The target was an ATP cone domain-containing protein from Pseudomonas syringae group genomosp. 7.

Target sequence: FERVQLRELMVIKKTGRKVPFNRDKLVRSFEVALRKRPVERDRIERAVSGIVRRLESSGETEISCEQIGLQVLEAMKSLDDVGFVRYAS

Starting nanobody, numbered sequentially along the chain: QVQLQESGGGLVQAGGSLRLSCAASGRLSSITVYGWFRQAPGKEREFVAAVASTTDLTYNADSVKGRFTISRDNAKNTVSLQMNSLKPEDTAVYYCAAIRVAFDEPRGEHYWGQGTQVTVSS

The predicted pose of the binder on its target:
């Protein structure tokens, strides 16, 4: 398998601008969508780690913010339906 | 630009069924979610159902769970809503939505159709 370290991954923004991937921003996406929801922190951390593993194992050095958004959406559906709707909306 | 056109609305008796369809056109490559929303007179627009653009992952609001089914036809860029066991409280204008959900952005961008009326008589 070919892996790319997270510090090497670039996110392609809506404008076409490229910025480094930031794991803390991924965690924050879940925290905002799941605020006051009955979802344990451990489940959130495992979801984030799963996404990170998929990004690392993909071999891509660049990924669109929409592609990461889809992965967040999929993980959110497994965690909490209300969080899914909040993130999709 | 994304353009959406709903069809299939109409009048139906309680307990009946309708199938709504939404044709999507334009720049669809950035769209991550297709959905249906509805708005009854004097009420705010509410979420009904959603489907991811590149997988078959779906979600239904609790009020329609088990009665409504959202689906996509990837080849035709259409999104459908099968509505079964309709109730008078399902009466509303139904809107198709195409949504760009993106990581690290505060809100998704929404594109809306013009809506199609569904009326359920008791």
């Amino acid at each position: 398998f070919e892996r790319v370290q997270l510090r090497e991954l670039m996110v392609i923004k809506k404008t076409g601008r490229k910025v480094p991937f930031n794991r803390d921003k991924l965690v924050r996406s879940f925290e905002v969508a799941l605020r006051k929801r009955p979802v344990e922190r451990d489940r959130i951390e495992r979801a984030v780690s799963g996404i990170v593993r998929r990004l690392e194992s993909s071999g891509e050095t660049e990924i669109s913010c929409e592609q990461i958004g889809l992965q967040v959406l999929e993980a959110m559906k497994s965690l909490d339906d209300v969080g899914f709707v909040r993130y999709a909306s | 630009q994304v353009q959406l056109q709903e069809s299939g609305g109409g009048l139906v008796q309680a307990g009946g069924s309708l199938r709504l369809s939404c044709a999507a056109s334009g720049r669809l490559s950035s769209i991550t979610v297709y959905g249906w929303f509805r708005q009854a007179p004097g009420k705010e627009r509410e979420f009904v159902a959603a489907v991811a653009s590149t997988t078959d992952l779906t979600y239904n609001a609790d009020s329609v769970k088990g009665r409504f089914t959202i689906s996509r036809d990837n080849a035709k860029n259409t999104v459908s809503l099968q509505m079964n066991s309709l109730k008078p409280e399902d009466t509303a204008v139904y809107y198709c939505a195409a949504i760009r959900v993106a990581f690290d952005e505060p809100r998704g961008e929404h594109y809306w159709g013009q809506g199609t009326q569904v009326t359920v008589s008791s």

All structures, and the effect of every substitution, were inferred from computational predictions rather than measured.

In the first round, D104Y in the binder's CDR3 was predicted to weaken binding. The aspartate had formed salt bridges with target K13 and K25, which a neutral tyrosine cannot make. The tyrosine could not be placed reliably, so the lost charge was only a plausible cause. The starting nanobody remained the reference, the design on which each new variant was built and against which it was judged.

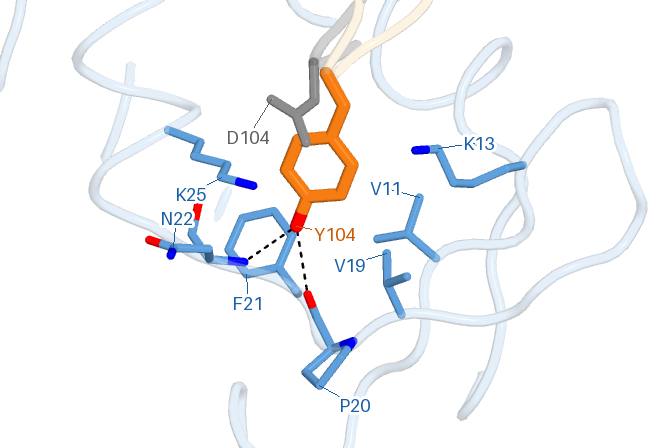
D104Y beside target K13 and K25, with the old side chain in gray, the new one in orange and target residues in blue. These views use one predicted model apiece and draw its polar contacts as dashes; only those that persist from model to model count as bonds in the text.

V33Y, in CDR1, was also predicted to weaken binding. The valine had only grazed target L73, whereas the tyrosine lay against L73 and A88 and hydrogen-bonded to the A88 backbone. However, binder T32, T54 and Y59 each lost a contact, suggesting that the ring was accommodated at their expense.

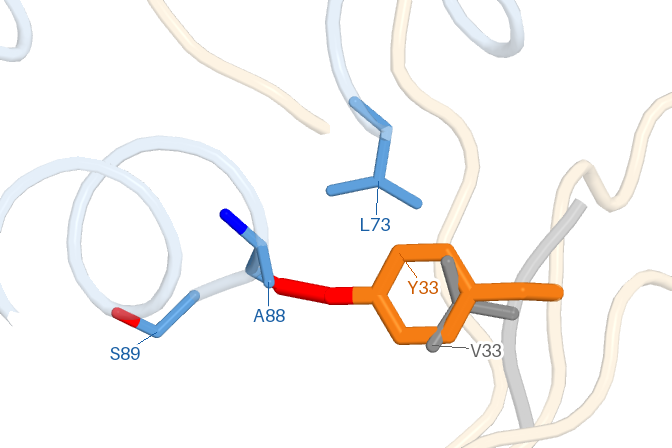
V33Y with target L73, A88 and S89.

The third round introduced Y59W in CDR2, and this variant was predicted to bind more tightly, becoming the reference. The tryptophan kept the tyrosine's contacts with target K77 and F84 and exchanged D81 and V85 for L73. Binder F47 also reached target F84, and the backbone of binder T58 hydrogen-bonded to target K77. The broader ring probably suited the nonpolar surface around L73 and F84.

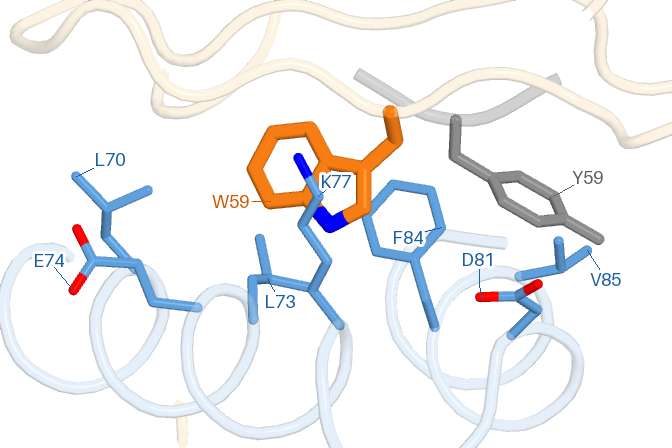
Y59W among target L73, K77, D81, F84 and V85.

With T32H in CDR1, the nanobody was predicted to bind much more weakly. Histidine touched target E66 as threonine had, but binder R100 lost both its packing and its salt bridge with that glutamate. The bulkier ring may have disturbed this neighboring charge pair.

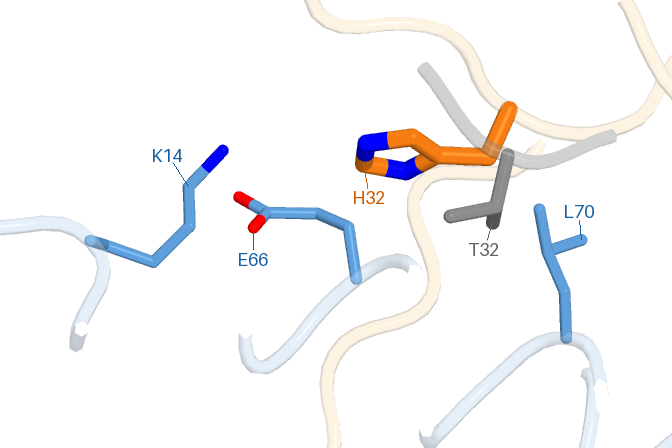
T32H near target K14, E66 and L70.

A50T, in CDR2, was predicted to weaken binding in the fifth round. Neither side chain made more than marginal contact with target F84, so the local contacts explained little. Binder W59 lost its contact with target L73, possibly an indirect cost of the branched threonine.

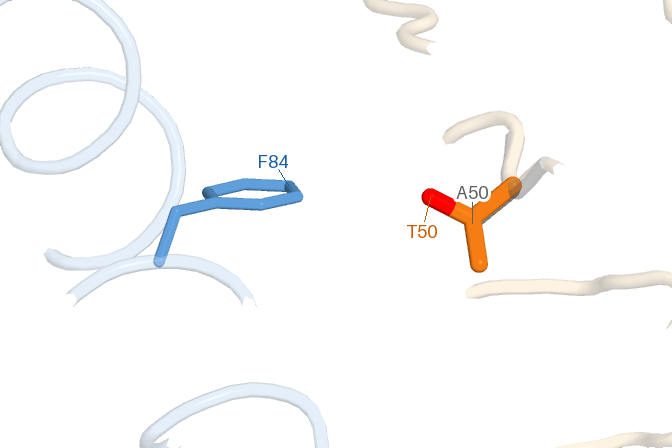
A50T next to target F84.

The sixth round repeated D104Y, now alongside W59, and binding was predicted to be far weaker. The tyrosine rested against target V11, V19 and K25 and hydrogen-bonded to the backbones of P20 and N22, but the salt bridge to K13 was gone. Binder F103 also lost contacts with target V11 and S29. Beside these lysines, negative charge appeared more valuable than added surface.

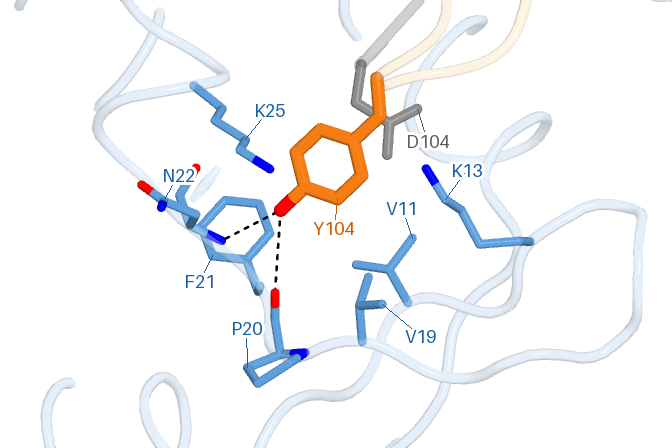
D104Y with target V11, K13, V19, P20, N22 and K25.

A102H, in CDR3, was predicted to weaken binding greatly. The alanine had sat against target C65, with its backbone hydrogen-bonded to target Y87. Histidine gained a hydrogen bond to target E66, but the Y87 bond disappeared, as did the main-chain bond between binder F103 and target C65. A larger residue probably hindered the loop's close approach.

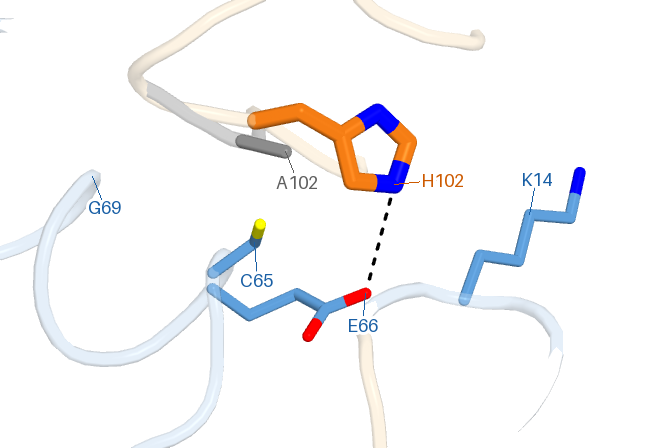
A102H beside target C65, E66 and G69.

In the eighth round, the CDR3 variant R100Y was predicted to bind more weakly. Tyrosine retained the arginine's packing against target K14 and E66, but replaced the E66 salt bridge with a hydrogen bond. A neutral donor seemed an incomplete substitute for a positive charge facing this carboxylate.

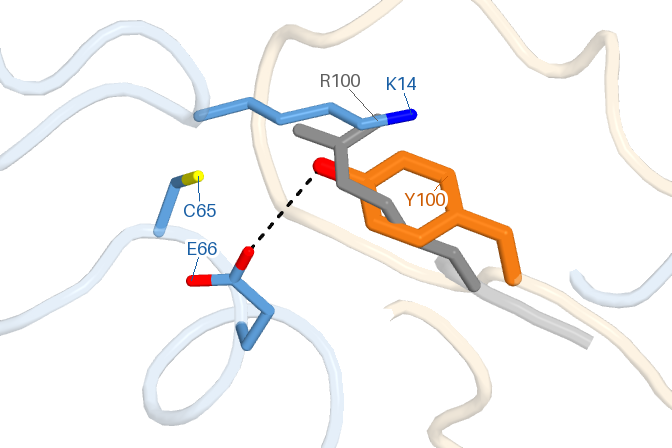
R100Y with target K14, C65 and E66.

Weaker binding was likewise predicted for A102T. Threonine preserved the alanine's contacts with target C65 and Y87 and also reached E66, yet binder F103 again lost its main-chain bond to target C65. Even a modest enlargement appeared to unsettle the loop.

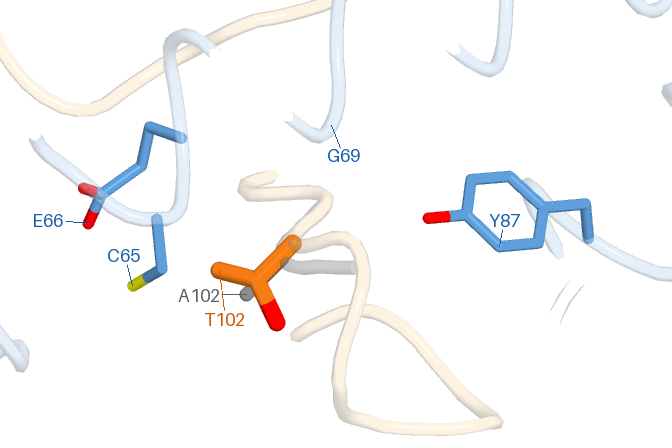
A102T among target C65, E66, G69 and Y87.

The tenth round tested R100L, which was predicted to weaken binding sharply. Leucine still touched target K14 but made no contact with E66, and binder E109 lost its salt bridge to target K14. The ordering of arginine, tyrosine and leucine was consistent with a need for a polar, preferably charged, partner for target E66.

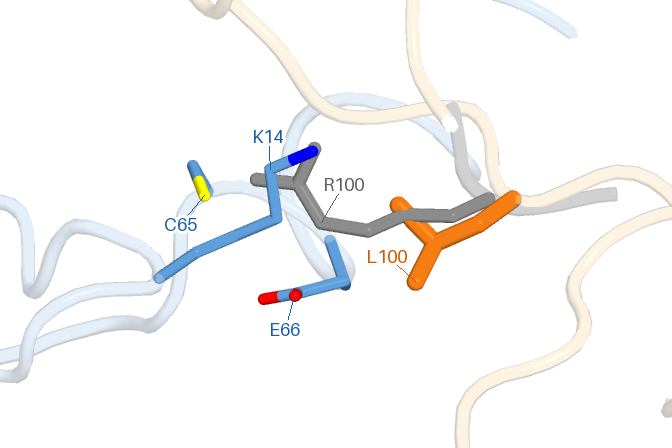
R100L near target K14, C65 and E66.

A102R gave a nanobody predicted to bind more weakly. Unlike alanine, the arginine formed a salt bridge with target E66, but it lay near the positive target K14 and lacked the backbone bond to target Y87. Binder R100 meanwhile lost its own bridge to E66, so the new charge apparently displaced an existing interaction.

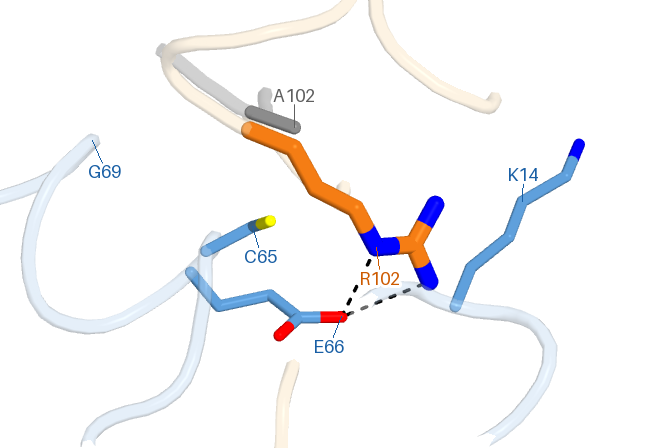
A102R beside target K14, C65 and E66.

In the twelfth round, A52L in CDR2 was predicted to strengthen binding. Alanine had reached only target L70, whereas leucine spanned L70, L73 and E74 along a helix, and binder S30, T32 and V33 gained contacts as well. The longer nonpolar side chain probably filled unused space against the target's leucines. L52 joined W59 in the reference.

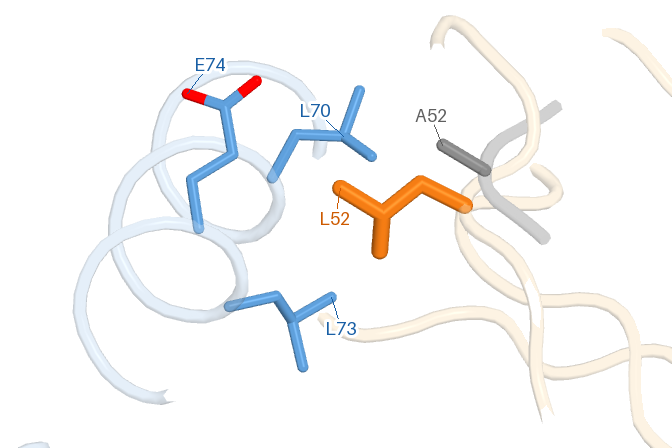
A52L with target L70, L73 and E74.

T32N in CDR1 and G108P in CDR3 were introduced together, and the resulting design was predicted to bind more tightly. Asparagine traded the threonine's packing against target E66 and L70 for a hydrogen bond to the E66 backbone. Proline settled against target A88 and S89, which glycine had scarcely reached, and may have stiffened the loop. Neither substitution was tested alone, so the gain could not be apportioned. Both were carried forward.

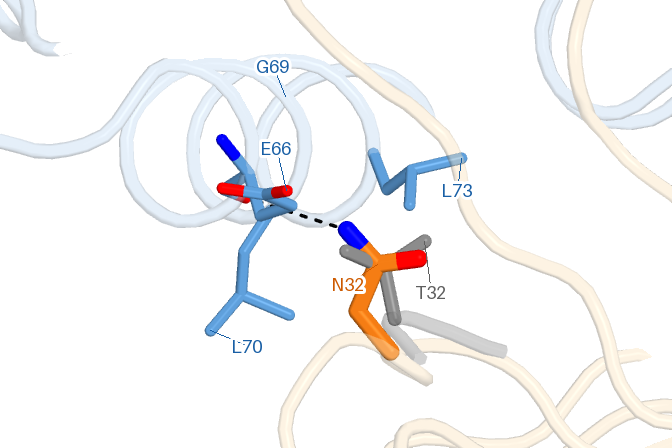
T32N near target E66, G69, L70 and L73.

F103Y, in CDR3, left predicted binding essentially unchanged and was not retained. Tyrosine kept the phenylalanine's contacts with target F21, K25, L26, C65 and I68, including the main-chain bond to C65. It added contact with target V11 and hydrogen bonds to N22 and S29, perhaps offset by losses such as the salt bridge between binder D104 and target K25.

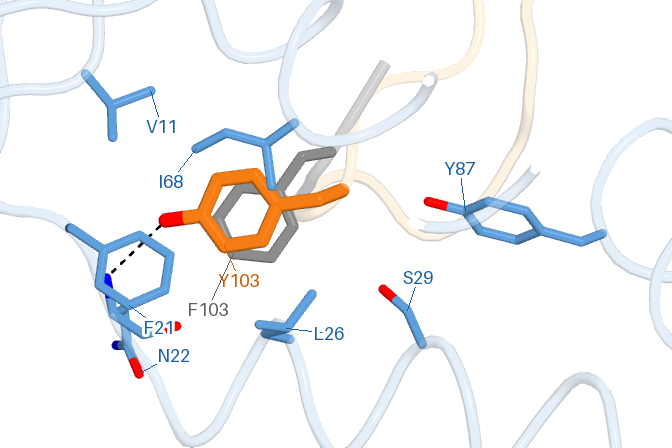
F103Y among target V11, F21, N22, L26, S29 and I68.

The fifteenth round combined A102L and P108M in CDR3, and much weaker binding was predicted. Leucine touched target E66 instead of C65, while methionine contacted target Y87 and A88 instead of A88 and S89. Crowding at binder position 102 would agree with the earlier variants, but removing the proline could also have contributed.

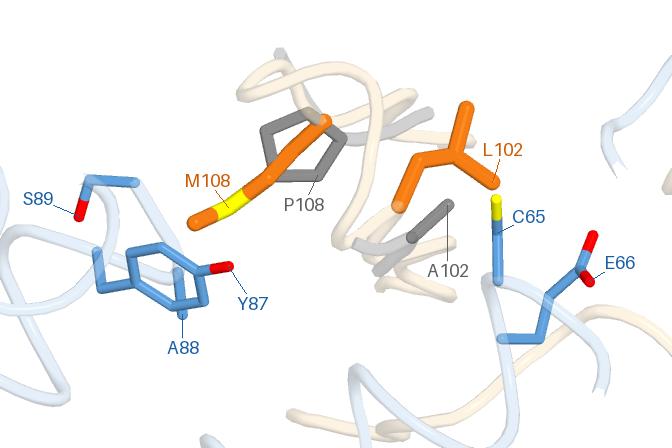
A102L and P108M with target C65, E66, Y87, A88 and S89.

Pairing L57H in CDR2 with F103M in CDR3 was predicted to weaken binding substantially. Histidine largely gave up the leucine's packing against target E74 and K77. Methionine kept the main-chain bond to target C65 but, lacking the broad ring, no longer packed against F21 or C65. Either loss, or both, could have been responsible.

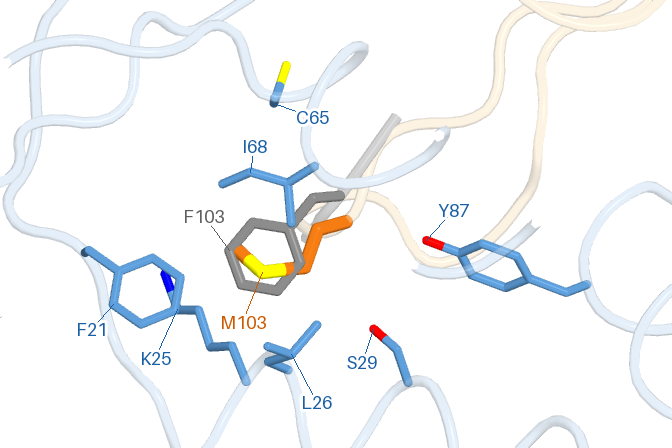
F103M beside target F21, K25, L26, C65 and I68.

With F103W, the nanobody was predicted to bind far more weakly. Tryptophan touched the same target residues as phenylalanine and reached V11 and S29, but lost the main-chain bond to C65. Binder D104 also lost its packing and salt bridge with target K25. The indole was probably too large to fit without shifting the loop.

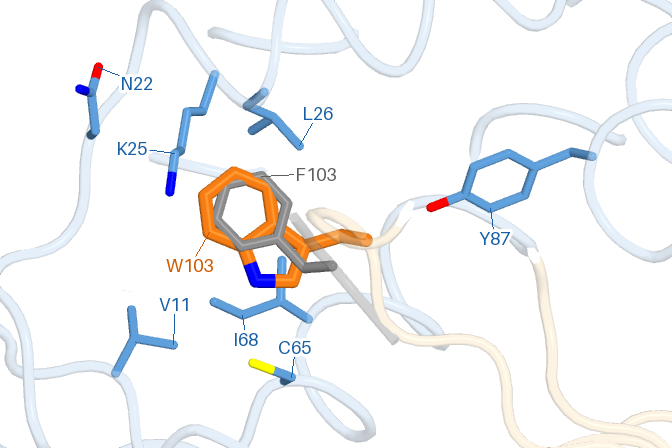
F103W with target V11, K25, L26, C65 and I68.

The best design carried T32N, A52L, Y59W and G108P. Its interface was modelled with confidence, and it was predicted to bind far more tightly than the starting nanobody.

Final sequence: QVQLQESGGGLVQAGGSLRLSCAASGRLSSINVYGWFRQAPGKEREFVAAVLSTTDLTWNADSVKGRFTISRDNAKNTVSLQMNSLKPEDTAVYYCAAIRVAFDEPRPEHYWGQGTQVTVSS

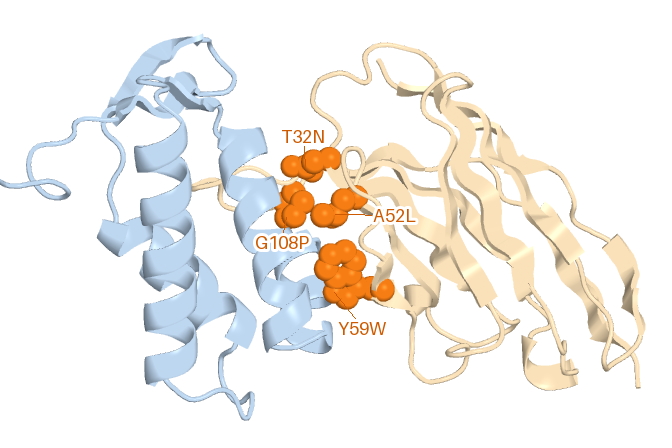
The final complex, with the target in pale blue, the binder in pale orange and the substituted side chains as orange spheres.

Overall, the predictions favored a closely fitted CDR3, with phenylalanine or tyrosine at binder position 103 against target F21, L26 and I68, its backbone bonded to target C65, and a small alanine at 102. On either side they favored complementary charges, with binder R100 facing target E66 and binder D104 facing target K13 and K25. Added hydrophobic bulk was favored in CDR2, where L52 and W59 covered the target's helical surface around L70, L73 and F84. Binder N32 and P108 were supported only as a pair. The predictions argued against removing the charge at binder position 100 or 104, enlarging 33, 50 or 102, and placing histidine at 32 or tryptophan at 103, even where these changes created new contacts.